The binder, a nanobody, covers a surface formed by two helices, a loop and the edge of a strand on its target, a DUF4286 family protein from Chitinophagaceae. All structures and binding outcomes here are computed rather than measured.

Target sequence: MFIYNVTTYVHWSIHEAWVQWMRAERLPAIIATGCFDRFQMVRVLETDETEGPTYAVQYFSHSKDDYLRYIENYEPRLREEGRSKWGEYSISFSSLMEVVH

Starting binder: EVQLVESGGRLVRTGGSLRLSCAASGFTFSEYIMGWFRQAPGKEREVVAAILSSGGTSWHADFVKGRFTISRDNAKNTVYLQMNSLKPEDTAVYYCAAIRIRLVGDVGRVTFYWGQGTQVTVSS

The predicted pose of the binder on its target:
Amino acid sequence: MFIYNVTTYVHWSIHEAWVQWMRAERLPAIIATGCFDRFQMVRVLETDETEGPTYAVQYFSHSKDDYLRYIENYEPRLREEGRSKWGEYSISFSSLMEVVH
Amino acid sequence: EVQLVESGGRLVRTGGSLRLSCAASGFTFSEYIMGWFRQAPGKEREVVAAILSSGGTSWHADFVKGRFTISRDNAKNTVYLQMNSLKPEDTAVYYCAAIRIRLVGDVGRVTFYWGQGTQVTVSS
């Protein structure tokens, strides 16, 4: 089980619009690639929220091949779409995690 | 029961055009993401294009950029794929998909429903 985690710092000035965009456009577009079968969106607590909150979205994949397919074929365009829409008011970084047990 | 029936696949020449249709029933069409996928022999199924439930936002894979256009008609419960400038590497079975996202607690769970597929063959 693999988790593609994207953490995003979201400026207060775009907060409501960004949450609506995530729900209506961004999440559906990522899911439509077929690379992930679950996701969980959380607000990261114990952070400095002076300029805005921090969110994390975790996308779950059963195989590393599905993750690699996403990164190679879809992620660059989807990342650029987010950057183009929000500019510096939305700053994201990602990590790949594997479930240990 | 969710049902998706693709039509319009056939043999076409390189550079030709083709329009695929997918008739949907058994669900509230306007609430689903609709997509076209394809699978060539010996390859994994891959997304070609998707159109969000709002109908105003669509996404296309880079390998079809500028050549294929997805659209939907919510009044007719139908999704379309207009395919132009066809190449031999576009030869595949094309599948219509309906994609449901449900919240189960705080987790979004994704379900895909598939049509039977329609064969597109592009000859040189």

Numbering runs sequentially along each chain, not by an antibody scheme. The binder's CDR3 loop pairs with target strand residues D37 to F39, while CDR1, CDR2 and the framework meet the helices. Each trial mutates the reference, the best binder so far, and is compared with it.

## Trial 1: positions 33 and 109

Binder I33 rests on target P28, and binder R109 lies against target R38. Do I to M at position 33 and R to Y at position 109 reduce predicted affinity?

Prediction: No, affinity seems to increase, and this becomes the reference. M33 keeps target P28 and reaches A32, from which binder I99 withdraws. Y109 still meets target R38, while binder V107 gains target Q40 and binder V110 gains target F39. Better packing and relief of charge repulsion may both contribute.

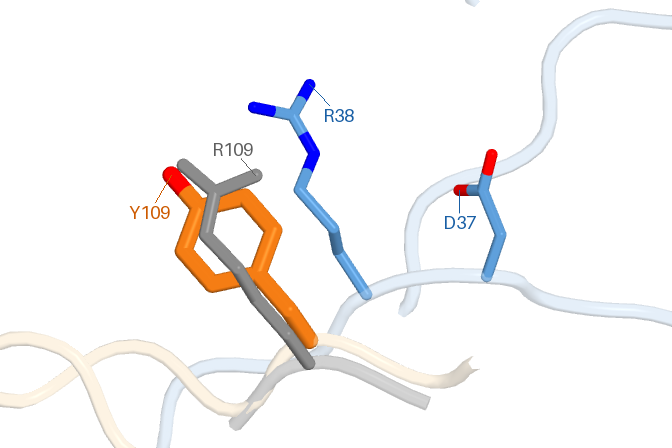
R to Y at position 109 beside target D37 and R38, with the old side chain gray, the new orange and target residues blue. The close-ups each come from a single predicted structure, whose polar contacts are dashed; the text counts only contacts that most of the models share.

## Trial 2: positions 106 and 110

Binder D106 grazes target F39, Q40 and M41. Binder V110 nestles against target I31, D37 and F39, with a backbone hydrogen bond to D37. Are D to L at position 106 and V to Y at position 110 expected to strengthen binding?

Prediction: No, they probably weaken it greatly. No reliable bound arrangement emerges. Tyrosine may be too bulky for valine's niche, though neither mutation is isolated.

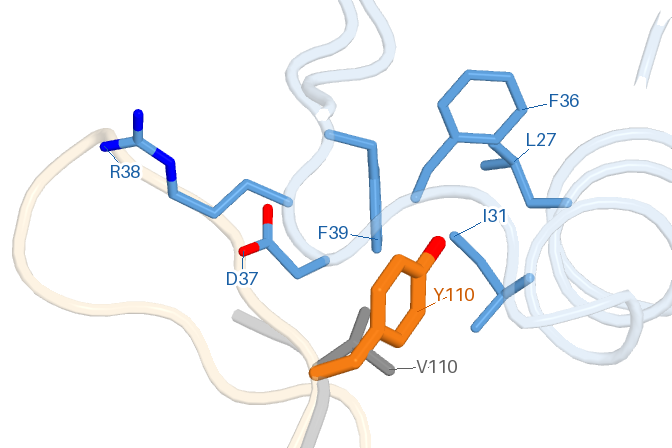
V to Y at position 110, overlaid on the reference pose, with target I31, D37 and F39.

## Trial 3: position 108

Binder G108 hydrogen-bonds to target F39, backbone to backbone. True or false: with G to Y at position 108, modelled binding is less tight than the reference's.

Prediction: False; it is tighter, and the mutation is kept. Y108 retains the bond and lays its ring against target F39. Binder W59 gains target A29, while binder V107 loses target Q40. The tyrosine plausibly supplies packing that glycine, lacking a side chain, cannot.

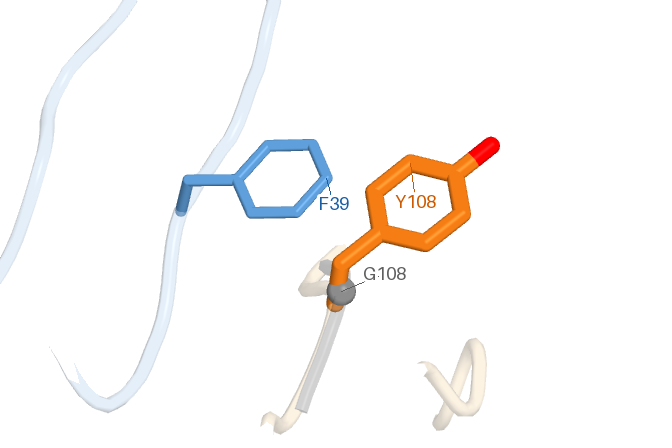
G to Y at position 108, with target F39.

## Trial 4: position 52

In CDR2, L52 leans on target P28. How is the computed thermodynamic favourability of binding affected by L to S at position 52?

Prediction: It is essentially unaffected, and the reference stays. S52 makes no lasting contact, suggesting that the leucine's packing is dispensable.

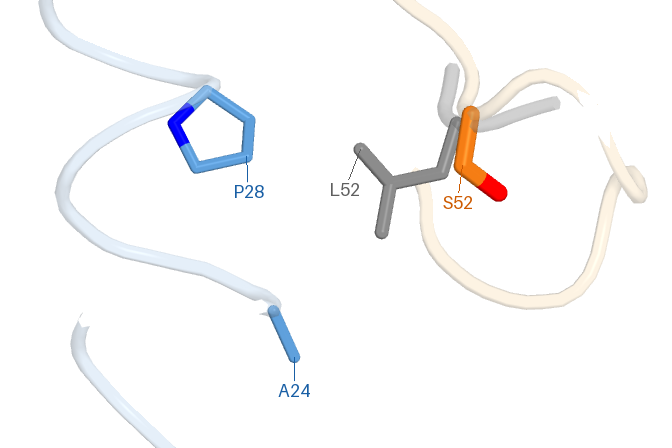
L to S at position 52, with target A24 and P28.

## Trial 5: positions 99 and 108

Binder I99 brushes target I31 and A32, while binder Y108 holds target F39. Do I to M at position 99 and Y to Q at position 108 reduce predicted affinity?

Prediction: Yes, affinity seems to fall sharply. The binder cannot be placed with confidence. Losing the tyrosine's packing could be responsible, but so could the methionine.

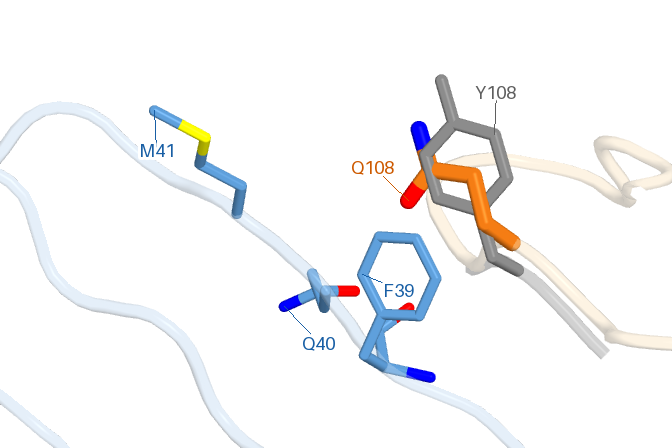
Y to Q at position 108, with target F39, Q40 and M41.

## Trial 6: position 101

In CDR3, I101 touches target I31 and F39. Is I to V at position 101 expected to strengthen binding?

Prediction: No, it is probably neutral, and the reference stands. The shorter valine reaches only target F39, which apparently suffices.

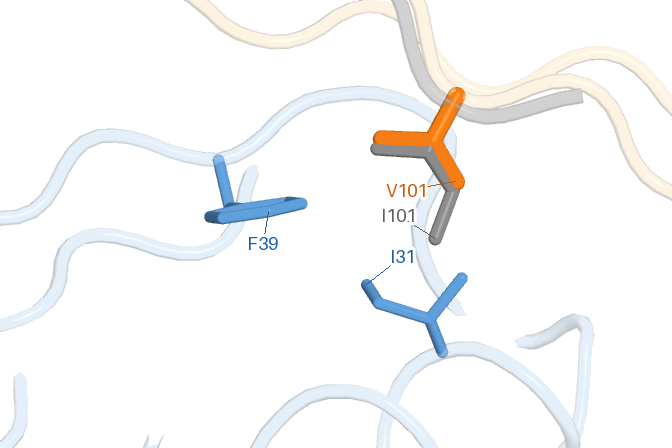
I to V at position 101, with target I31 and F39.

## Trial 7: positions 33, 54, 108 and 109

Binder M33 covers target P28 and A32, binder S54 has no regular partner, and binder Y108 and Y109 meet target F39 and R38 respectively. The mutations are M to S at position 33, S to K at position 54, Y to F at position 108 and Y to T at position 109. True or false: modelled binding is less tight.

Prediction: True, it loosens. S33 and K54 make no stable contact, T109 only skims target D37 and R38, and F108 keeps the tyrosine's contacts. Binder K65 also nears the similarly positive target R77. Lost packing may matter, but no single cause is separable.

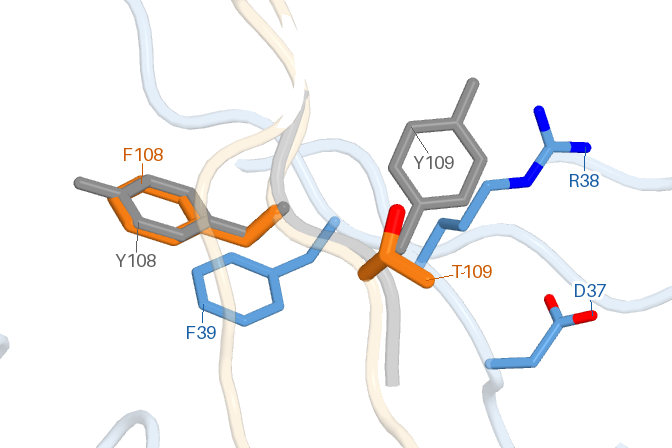
Y to F at position 108 and Y to T at position 109, with target D37, R38 and F39.

## Trial 8: position 110

Binder V110 sits among target I31, D37 and F39. How is the computed favourability of binding affected by V to R at position 110?

Prediction: It drops steeply. R110 keeps its contacts with target I31 and D37 and adds hydrogen bonds to the target backbone at G34 and F36. However, both it and binder I101 lose target F39, and binder M33 loses target A32. New polar bonds apparently cannot repay disrupted hydrophobic packing.

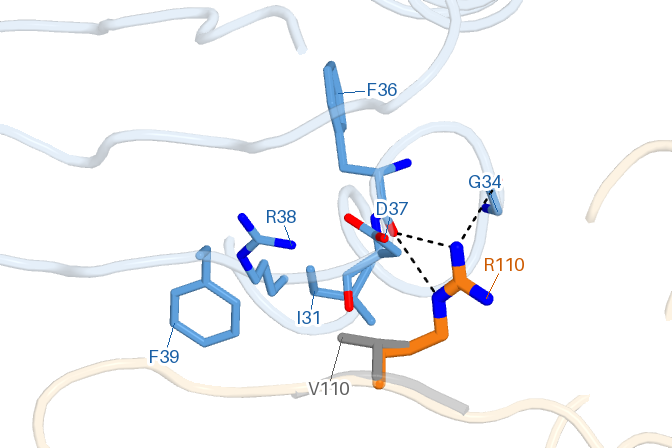
V to R at position 110, with target I31, G34, F36, D37 and F39.

## Trial 9: positions 57, 99, 106 and 107

Binder T57 touches target E25. In CDR3, I99 grazes target I31 and A32, D106 makes a backbone hydrogen bond with target Q40, and V107 rests on target R38. Do T to M at position 57, I to F at position 99, D to S at position 106 and V to N at position 107 reduce predicted affinity?

Prediction: Yes, affinity seems to decrease greatly. No dependable pose emerges, so contacts cannot identify the cause.

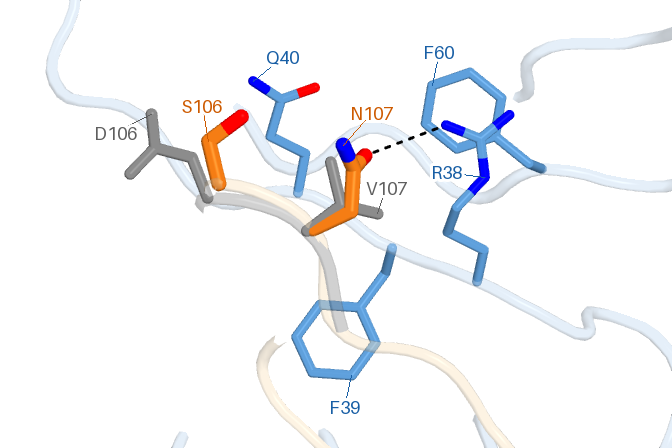
V to N at position 107 and D to S at position 106, with target R38, F39, Q40 and F60.

## Trial 10: positions 99 and 107

Binder I99 scarcely reaches target I31 and A32, and binder V107 contacts target R38. Are I to W at position 99 and V to Y at position 107 expected to strengthen binding?

Prediction: No, they probably weaken it severely. W99 meets target A32, Y107 spans target R38, Q40 and F60, and binder E44 gains target R69. But binder M33 loses target P28 and A32, and binder H60 loses its hydrogen bond to target R77. The large tryptophan may crowd M33 off the helix.

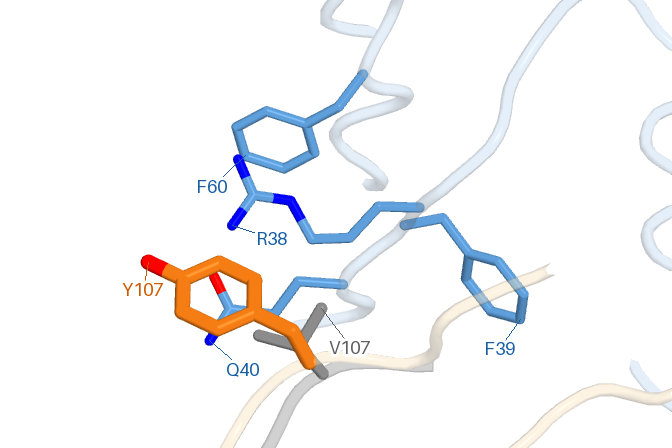
V to Y at position 107, with target R38, F39, Q40 and F60.

## Trial 11: position 110

Binder V110 adjoins target I31, D37 and F39. True or false: with V to E at position 110, modelled binding is less tight.

Prediction: True, by a wide margin. No convincing complex forms. Glutamate probably suits neither the hydrophobic neighbours nor the negative charge of target D37.

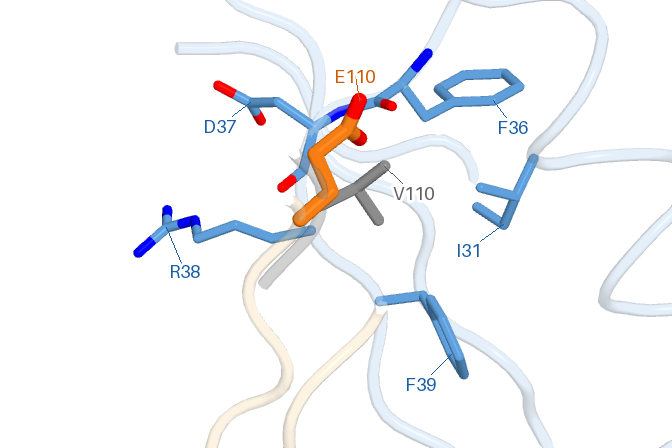
V to E at position 110, overlaid on the reference pose, with target I31, D37 and F39.

## Trial 12: position 107

Binder V107 lies on target R38. How is the computed favourability of binding affected by V to F at position 107?

Prediction: It hardly changes, so valine stays. F107 spreads across target R38, Q40 and F60 without evident benefit. Tolerance of a ring here points toward the tryptophan as the problem in trial 10.

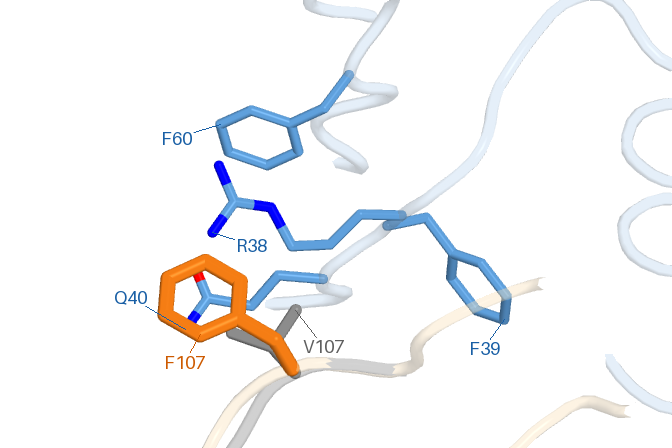
V to F at position 107, with target R38, F39, Q40 and F60.

## Trial 13: positions 52, 57, 101 and 109

In CDR2, L52 touches target P28 and T57 touches target E25. In CDR3, I101 meets target I31 and F39, and Y109 meets target R38. Do L to S at position 52, T to R at position 57, I to V at position 101 and Y to E at position 109 reduce predicted affinity?

Prediction: No, affinity seems to increase, and all four enter the reference. R57 forms a salt bridge with target E25, while binder W59 hydrogen-bonds to that residue's backbone and gains target P28. S52 loses contact, V101 keeps only target F39, and E109 rests on target R38 without a salt bridge. Since S52 and V101 are each neutral alone, the new CDR2 interactions are a plausible, unproven explanation.

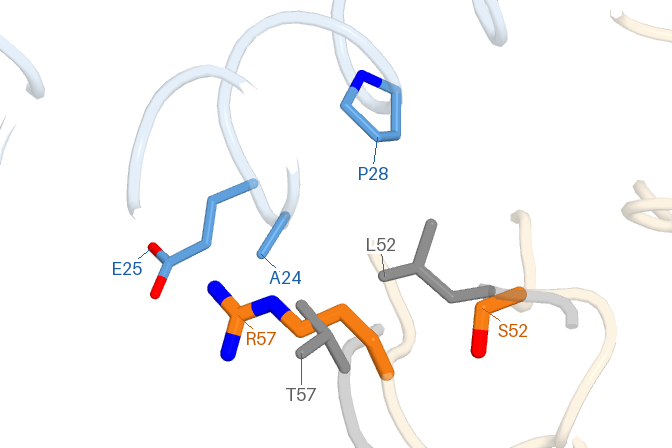
T to R at position 57 and L to S at position 52, with target A24, E25 and P28.

## Trial 14: positions 57, 99, 106 and 108

Binder R57 pairs with target E25. In CDR3, I99 skims target I31 and A32, D106 grazes target Q40, and Y108 holds target F39. Are R to L at position 57, I to R at position 99, D to S at position 106 and Y to T at position 108 expected to strengthen binding?

Prediction: No, they probably weaken it greatly. The binder's placement becomes uncertain. Removing both the salt bridge and the tyrosine could explain this, as could a charge at position 99.

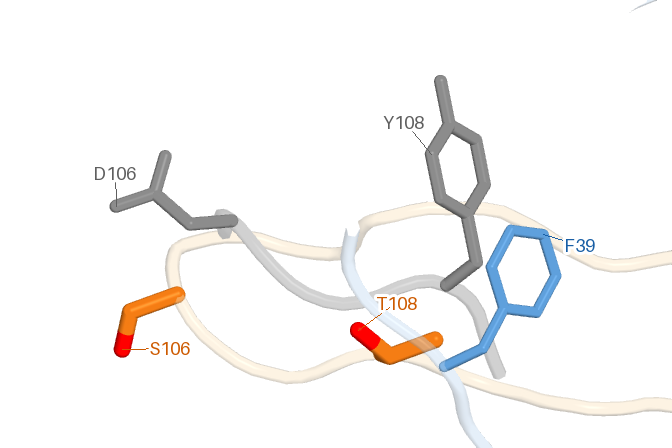
Y to T at position 108 and D to S at position 106, overlaid on the reference pose, with target F39.

## Trial 15: position 109

Binder E109 lies along target R38. True or false: with E to V at position 109, modelled binding is less tight.

Prediction: False; binding is roughly equal, and glutamate stays. V109 also contacts target R38, so a negative charge appears unnecessary.

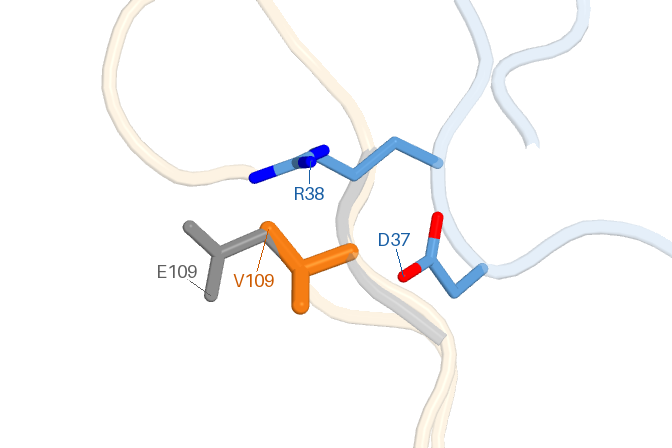
E to V at position 109, with target D37 and R38.

## Trial 16: position 108

Binder Y108 engages target F39 through backbone and side chain. How is the computed favourability of binding affected by Y to F at position 108?

Prediction: It goes down sharply. The binder shifts, and F108 has no stable partner. Binder V47 loses target A32, and binder W59 loses its hydrogen bond to target E25. Only a hydroxyl is removed, and the contacts do not explain its importance. F108 stays in place in trial 7, so the effect may depend on the surrounding sequence.

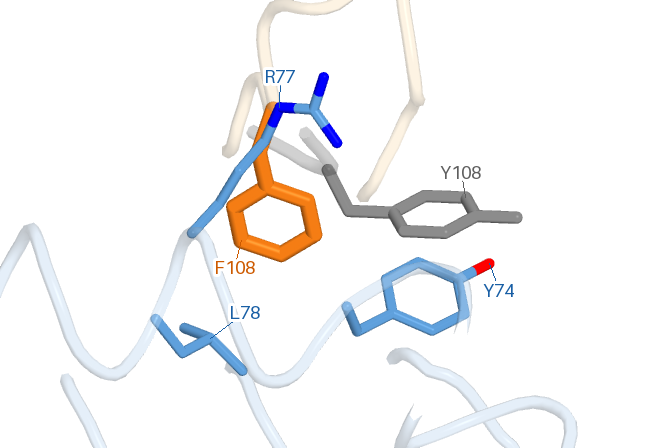
Y to F at position 108, with the reference overlaid on the variant's pose, beside target Y74, R77 and L78.

## What the target wants

The best design comes from trial 13 and is predicted to bind far better than the start. It carries M33, S52, R57, V101, Y108 and E109.

Final binder: EVQLVESGGRLVRTGGSLRLSCAASGFTFSEYMMGWFRQAPGKEREVVAAISSSGGRSWHADFVKGRFTISRDNAKNTVYLQMNSLKPEDTAVYYCAAIRVRLVGDVYEVTFYWGQGTQVTVSS

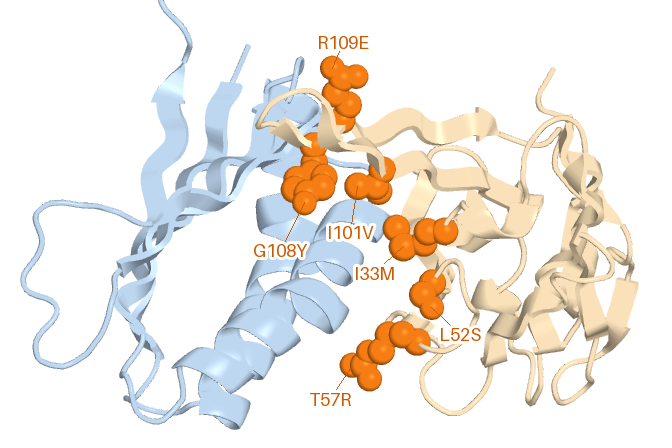
The final complex, with the target pale blue, the binder pale orange and side chains that differ from the start as orange spheres.

The predictions favour a CDR3 whose backbone pairs with target F39 and D37 through positions 108 and 110. Position 108 does best with tyrosine, for which even phenylalanine is an unreliable substitute. Position 110 suits compact, hydrophobic valine.

Along the helices, the favoured design places methionine at 33 over target P28 and A32, arginine at 57 against target E25, and tryptophan at 59 over target E25, P28 and A29. Framework E44 and D62 form salt bridges with target R69 and R77 respectively. None of these is tested alone. Binder positions 52, 101, 107 and 109 each tolerate some change.

The predictions argue against charge at 110 and, less directly, against bulk there or a positive residue at 109 beside target R38. Every variant replacing binder I99 also fares far worse, though always alongside other mutations, so isoleucine is the safer choice.